Interviewer: The target is a Roadblock/LAMTOR2 domain-containing protein from unclassified Euryarchaeota.

Target sequence: MGRESSDALEQAALSFLSGIDPDLGLDAALFVRRTGLVVASWMREGIRLDVVSVMAATMLASVDTIIESVGGPTPDVISVDTDAHQILATKVNSRAFLVVIAPKKVSRTVVRKTMRGLNARLAAAASKSTHLHVEETEKQRVNVRPPR

Starting minibinder: SREDRVTMFVAYLGYHFLLIDGKLYALSPDGEVYQIDVNGIKEMQEAMFKFFRDLKKNLSEEEKKKKLAEFLRPNVKNLEALPEEVRELVEEYS

This is the structural model for those sequences.
């Protein structure tokens, strides 16, 4: 199974992120592994990838550590609000998150709808690309549903 | 919506503070996790937001410690739930 399923999901993420309507006013969308590695990204011109990538990676690593320590359900959506931005993250599968960054002036409904739509497509692609030999090495097939 | 619950993130002194599902968590530089009950979710969100802004200013170390105390003291139910280093600073700079 190797790296082939990761490459297929990466290609899907690149394709889906490239289709983001720039008129929505979003700043960035990132497909990020739990390790913090940005696998695919889309950004509005002028947005610094190094800044948003570090914020996303640090946030996700911290959430992952907390959940491992205290247990409980993984949040459907993780939200970070700053003075100027909103940052929403949702789990795509056990190893990856979709992160969307937008100015505060953009409707939260628009941001959530965009994230939910991308997540649904990524989850579908992940399901197809992770057709694994079920009997010996399967950890859990991830069937990610969009947040409500 | 309430099912989405806002998660806020601020980092200071190697600690990462996250508000998840109405609870404040502190992750230490050593990887230990502290779960901290808050007095009010909206109030804690606003306090974290303010602290994040304050940390972007050109403040002295003493001023940052005062802002840490302003962030935590009124908004945490039990200061004893904080990491000891953080609690001592909050108590000293209140």
């Amino acid at each position: 199974m190797g790296r082939e399923s990761s490459d297929a999901l990466e290609q899907a993420a690149l394709s889906f992120l490239s289709g983001i309507d720039p008129d929505l006013g979003l700043d960035a969308a990132l497909f990020v592994r739990r390790t913090g590695l940005v696998v695919a990204s889309w950004m509005r011109e002028g947005i610094r990838l190094d800044v948003v990538s570090v914020m996303a990676a640090t946030m996700l690593a911290s959430v992952d550590t907390i959940i491992e320590s205290v247990g409980g359900p993984t949040p459907d959506v993780i939200s970070v609000d700053t003075d100027a931005h909103q940052i929403l993250a949702t789990k795509v599968n056990s190893r990856a998150f979709l992160v969307v960054i937008a100015p505060k002036k953009v409707s939260r409904t628009v941001v959530r709808k965009t994230m939910r739509g991308l997540n649904a497509r990524l989850a579908a692609a992940a399901s197809k690309s992770t057709h694994l030999h079920v009997e010996e090495t399967e950890k859990q097939r991830v069937n990610v549903r969009p947040p409500r | 919506s309430r099912e989405d619950r806002v998660t806020m993130f601020v980092a200071y002194l190697g600690y990462h503070f996250l508000l998840i599902d109405g609870k404040l968590y502190a992750l230490s530089p050593d990887g230990e996790v502290y779960q901290i009950d808050v007095n009010g979710i909206k109030e804690m969100q606003e306090a974290m937001f303010k602290f994040f802004r304050d940390l972007k200013k050109n403040l002295s170390e003493e001023e940052k410690k005062k802002k840490l105390a302003e962030f935590l003291r009124p908004n945490v139910k039990n200061l004893e739930a904080l990491p000891e280093e953080v609690r001592e600073l909050v108590e000293e700079y209140s």

Designer: All the structures and binding outcomes here are computed, and none is measured.

Interviewer: What does M8→G/Y25→F do to the binder?

Designer: Both sit on strands, with no contacts to assign because the starting design has no reliable placement on the target. The mutant ranks far higher and becomes the reference. F25 rests against target I66, while G8 makes no lasting contact. Dropping the hydroxyl may suit that nonpolar surface, and dropping methionine may make room, but neither change is isolated.

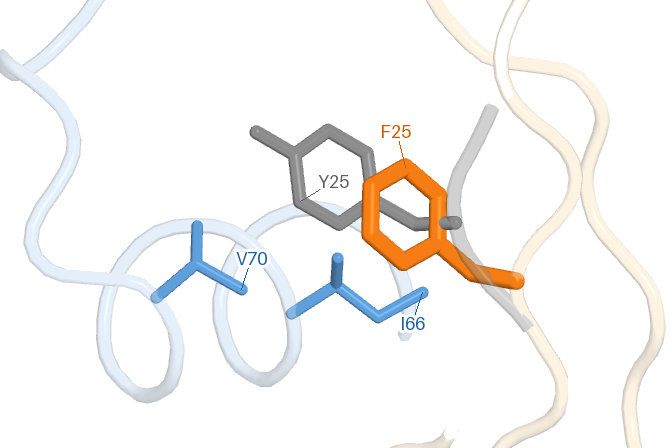
Y25→F near target I66 and V70, with the old side chain gray, the new one orange and target residues blue. Only one of the repeated predictions is pictured each time, with dashes for its possible hydrogen bonds; the text counts only contacts that most of the models share.

Interviewer: How about R5→N/V6→D, on the first strand?

Designer: R5 forms a salt bridge with target D81, though near the like-charged R108. V6 touches target M59 and V80 and pairs backbones with S79 and D81. Predicted binding is far weaker, with no dependable pose. Losing the bridge and burying a charge could both contribute.

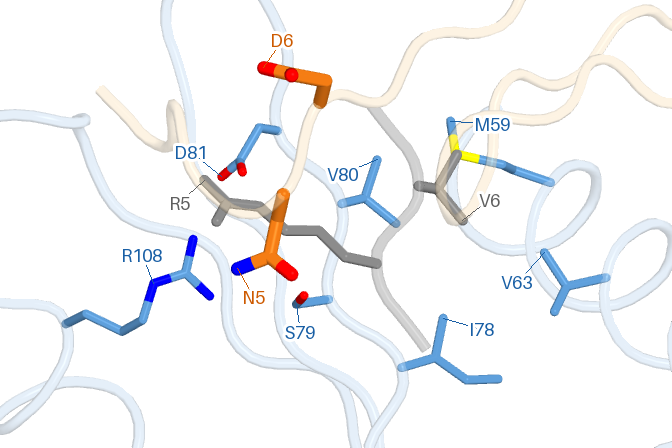
R5→N/V6→D overlaid on the reference pose, near target M59, V80, D81 and R108.

Interviewer: And V6→K/L18→E?

Designer: Besides that valine, this replaces a second-strand leucine lying against target helix residues S62, V63 and I66. The mutant ranks far lower and cannot be placed reliably. Charges probably suit this largely nonpolar face poorly.

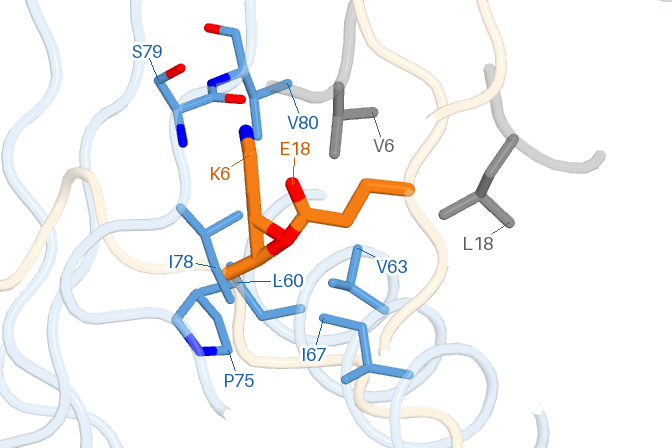
V6→K/L18→E overlaid on the reference pose, near target V63, I67 and V80.

Interviewer: What happens with V33→K?

Designer: V33, on the fourth strand, contacts target I66 and S69. Predicted affinity falls sharply, and no convincing pose remains. A long, charged side chain probably fits badly where valine covers I66.

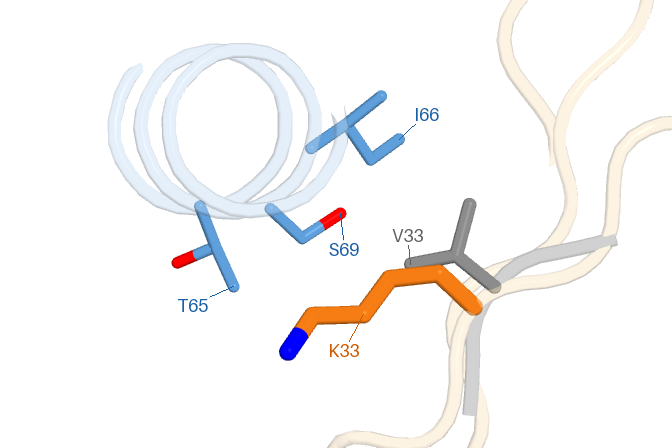
V33→K beside target T65, I66 and S69.

Interviewer: What about F52→S, in the binder's first helix?

Designer: F52 leans on target M55. The change is predicted to improve binding and joins the reference. S52 has no stable contact and binder F9 also leaves M55, while binder F49 gains target D81. Removing the ring may let the binder settle better, though the contacts do not establish why.

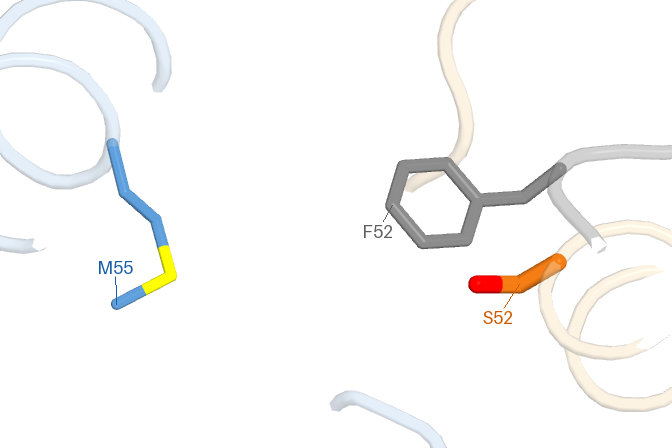
F52→S near target M55.

Interviewer: How does R2→Y fare?

Designer: R2, on the first strand, touches target P73 and P75 and hydrogen-bonds to the P73 backbone. The mutant ranks lower. Tyrosine keeps the proline contacts and backbone pairing, and binder F25 gains target V70, but the side-chain hydrogen bond disappears. That bond may help secure the target loop.

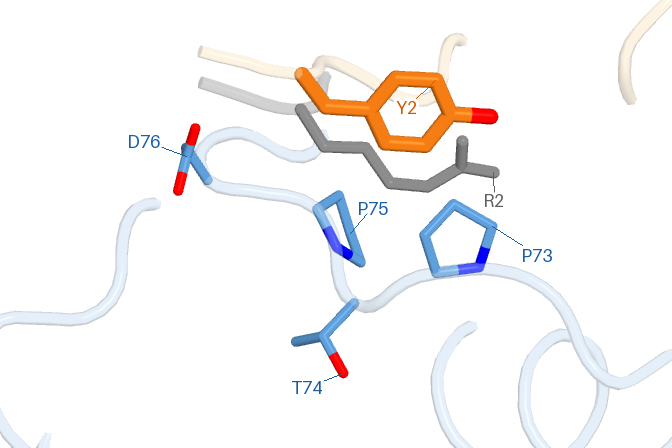
R2→Y beside target P73, T74, P75 and D76.

Interviewer: And V33→I/F49→W?

Designer: V33 meets target I66 and S69, while F49, on the first helix, covers target D81, T82 and D83. There is a large predicted loss. I33 trades S69 for T65 and W49 loses D81, although new contacts form elsewhere. The extra bulk may shift the fit, but either change could be responsible.

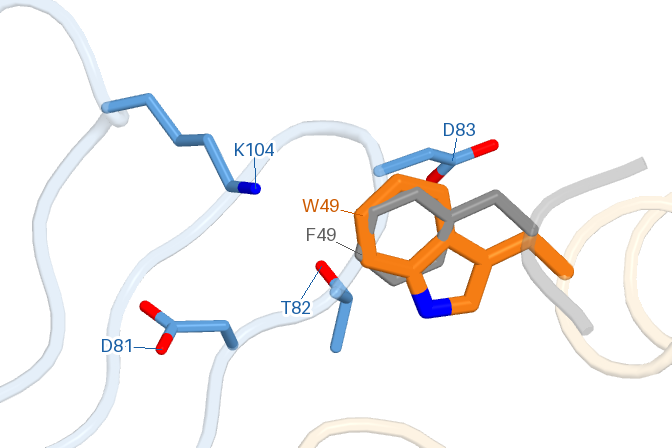
F49→W near target D81, T82, D83 and K104.

Interviewer: What does E3→V do?

Designer: E3, on the first strand, touches target V77, hydrogen-bonds to S79 and forms a salt bridge with R112. Predicted binding is much weaker. Valine retains only the V77 contact, suggesting that the carboxylate's polar interactions matter greatly here.

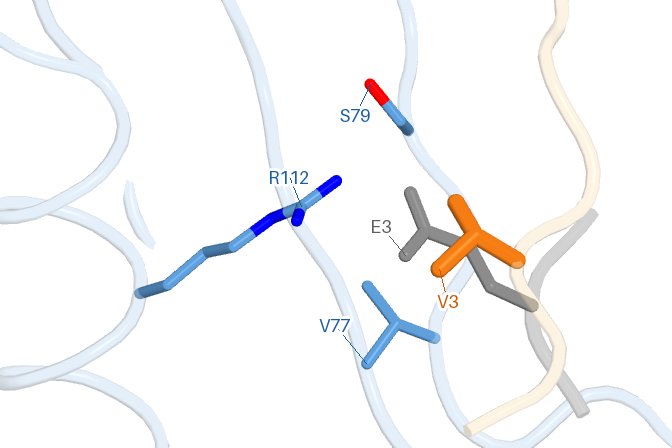
E3→V with target V77, S79 and R112.

Interviewer: How about V6→N/L18→T?

Designer: V6 pairs with the target strand and touches V80, and L18 lies on target S62, V63 and I66. The mutant ranks far lower, with no trustworthy pose. Even uncharged polar groups seem unsuitable at one or both positions.

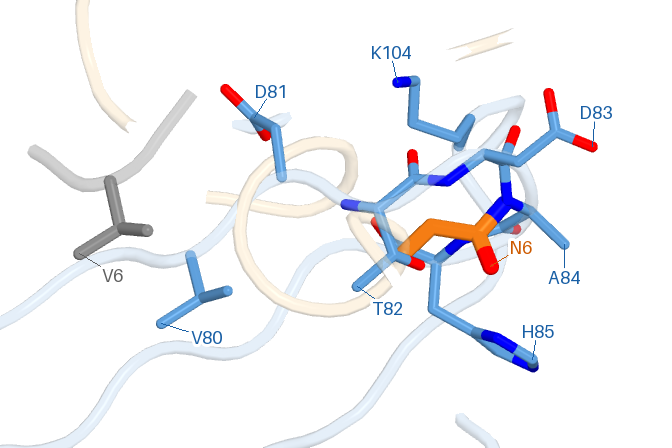
V6→N overlaid on the reference pose, near target V80, D81 and T82.

Interviewer: What happens with F49→I?

Designer: The ring spans target D81, T82 and D83. Predicted binding is about the same, so the reference keeps F49. Isoleucine only grazes D83, while binder I20 picks up target V63. The ring's contacts appear dispensable, or are compensated for.

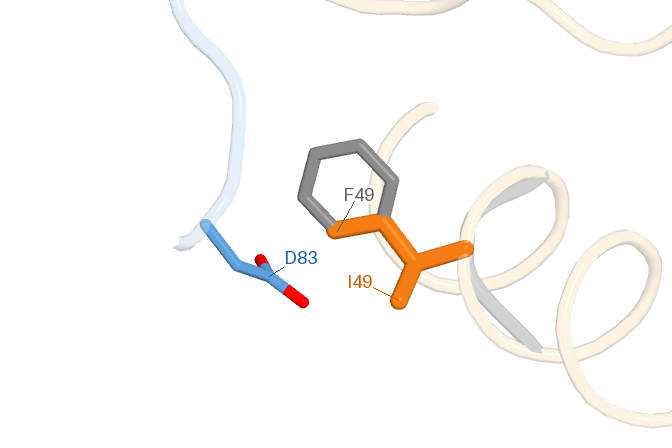
F49→I near target D83, with the old binder overlaid on the new pose.

Interviewer: And D4→L/L27→K?

Designer: D4, on the first strand, sits against target I67 and P75 and pairs backbones with V77 and S79. L27, on the third, touches target S62 and T65. Predicted affinity rises greatly, and both changes enter the reference. L4 keeps the old contacts and adds target V63, while K27 adds a hydrogen bond to S62. Binder E3 gains a salt bridge with target R108 and binder V33 reaches T65, though R2 leaves P75. Leucine plausibly avoids burying a charge in a hydrophobic patch, but the credit cannot be divided.

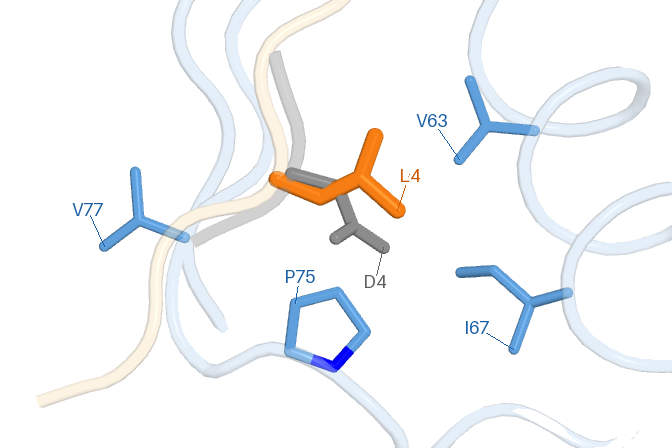
D4→L among target V63, I67, P75 and V77.

Interviewer: What about L4→F/F49→A?

Designer: L4 nestles against target V63, I67 and P75, and F49 against target D81 through D83. The mutant ranks much lower. F4 loses V63 and A49 has no lasting contact, though binder V6 gains target M59. Since isoleucine is tolerated at 49, an oversized ring at 4 is a reasonable suspect, but alanine may also remove too much.

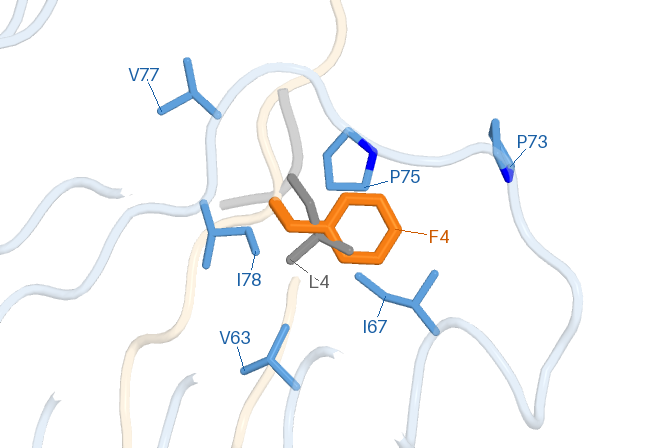
L4→F among target V63, I67, P75 and I78.

Interviewer: How does R2→E/F25→E fare?

Designer: In this reference, R2 touches target P73 and hydrogen-bonds to the T74 backbone, while F25 meets target I66. The pair is predicted to impair binding. E2 keeps only backbone pairing, and E25 still touches I66. Binder L18 loses target V63, and K27 loses its hydrogen bond. A looser hold on the loop and a charge beside I66 could each contribute.

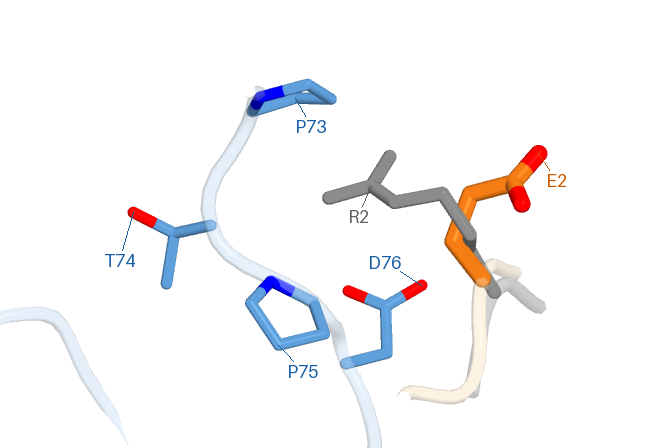
R2→E beside target P73, T74, P75 and D76.

Interviewer: What does H16→L do?

Designer: H16, on the second strand, hydrogen-bonds to target S62. Predicted affinity falls. Leucine touches target T58 instead, and the binder also loses E3's bridge to R108, L18's contact with V63 and K27's bond to S62. Histidine probably helps position the sheet against the target helix.

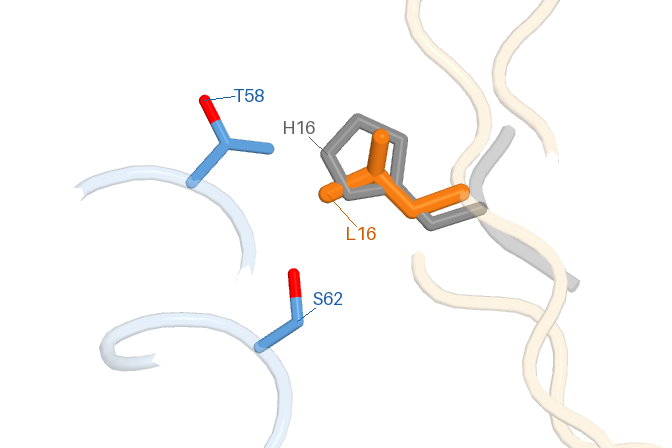
H16→L near target T58 and S62.

Interviewer: And T7→Y?

Designer: T7, on the first strand, just brushes target D81. The ranking is essentially unchanged, and T7 stays. Tyrosine likewise skims D81, so this side chain seems to matter little. Binder K27's hydrogen bond to target S62 also disappears, suggesting that it is not essential.

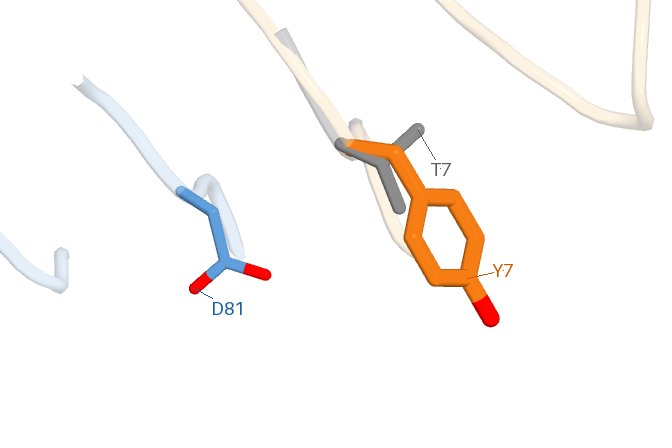
T7→Y near target D81.

Interviewer: What happens with R2→L/F49→L?

Designer: R2 holds the target loop at P73 and T74, and F49 covers target D81 through D83. The result is a predicted loss. L2 adds P75 but lacks the bond to T74, and L49 keeps only D83. Binder V6 and F9 gain target M59 and M55, respectively. The missing hydrogen bond fits the other R2 mutants, although L49 may contribute.

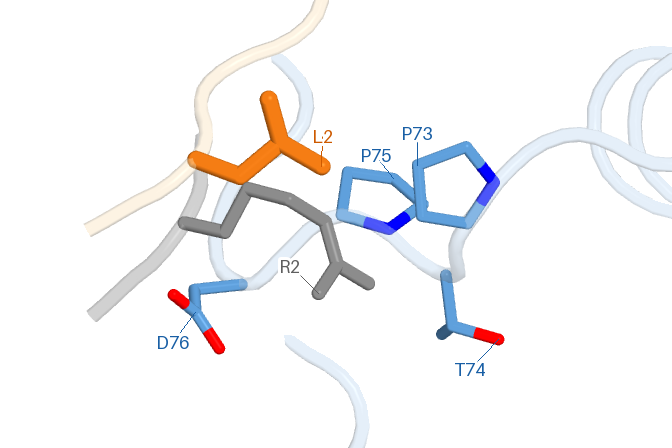
R2→L beside target P73, T74, P75 and D76.

Interviewer: Which design ranks highest overall?

Designer: The one carrying D4→L/M8→G/Y25→F/L27→K/F52→S, which ranks far above the start and has a confidently predicted interface.

Its sequence: SRELRVTGFVAYLGYHFLLIDGKLFAKSPDGEVYQIDVNGIKEMQEAMFKFSRDLKKNLSEEEKKKKLAEFLRPNVKNLEALPEEVRELVEEYS

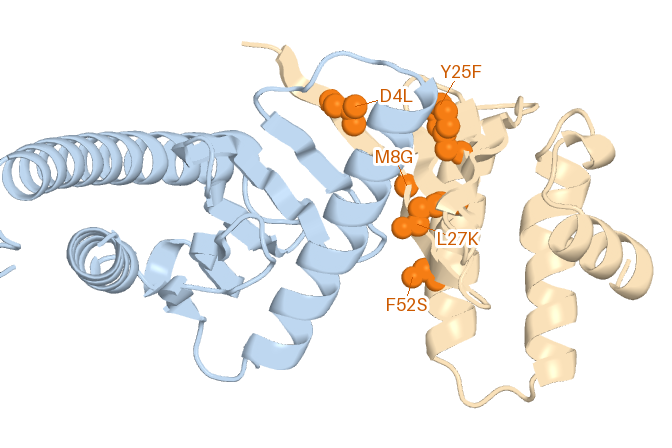
The whole complex, with the target pale blue, the binder pale orange and side chains that differ from the start as orange spheres.

Interviewer: What does this target want from a binder?

Designer: The predictions favor a first strand whose backbone pairs with target D76, V77, S79 and D81. Along it, they favor arginine at 2 to bond to the target loop, glutamate at 3 for target S79, R108 and R112, and aliphatic side chains at 4 and 6. Binder R5 adds a salt bridge to D81.

Against the target helix, they favor a nonpolar cluster of binder L18, I20, F25 and V33 around target I66, with binder H16 as a polar partner for target S62. Binder position 52 does better with serine than phenylalanine, while 7 tolerates tyrosine and 49 isoleucine.

They argue against removing the polar groups at binder positions 2, 3 and 16, or placing lysine at 33. Polar residues at 4, 6, 18 and 25 and extra bulk at 4 and 33 also look unfavorable, though that evidence comes from paired changes.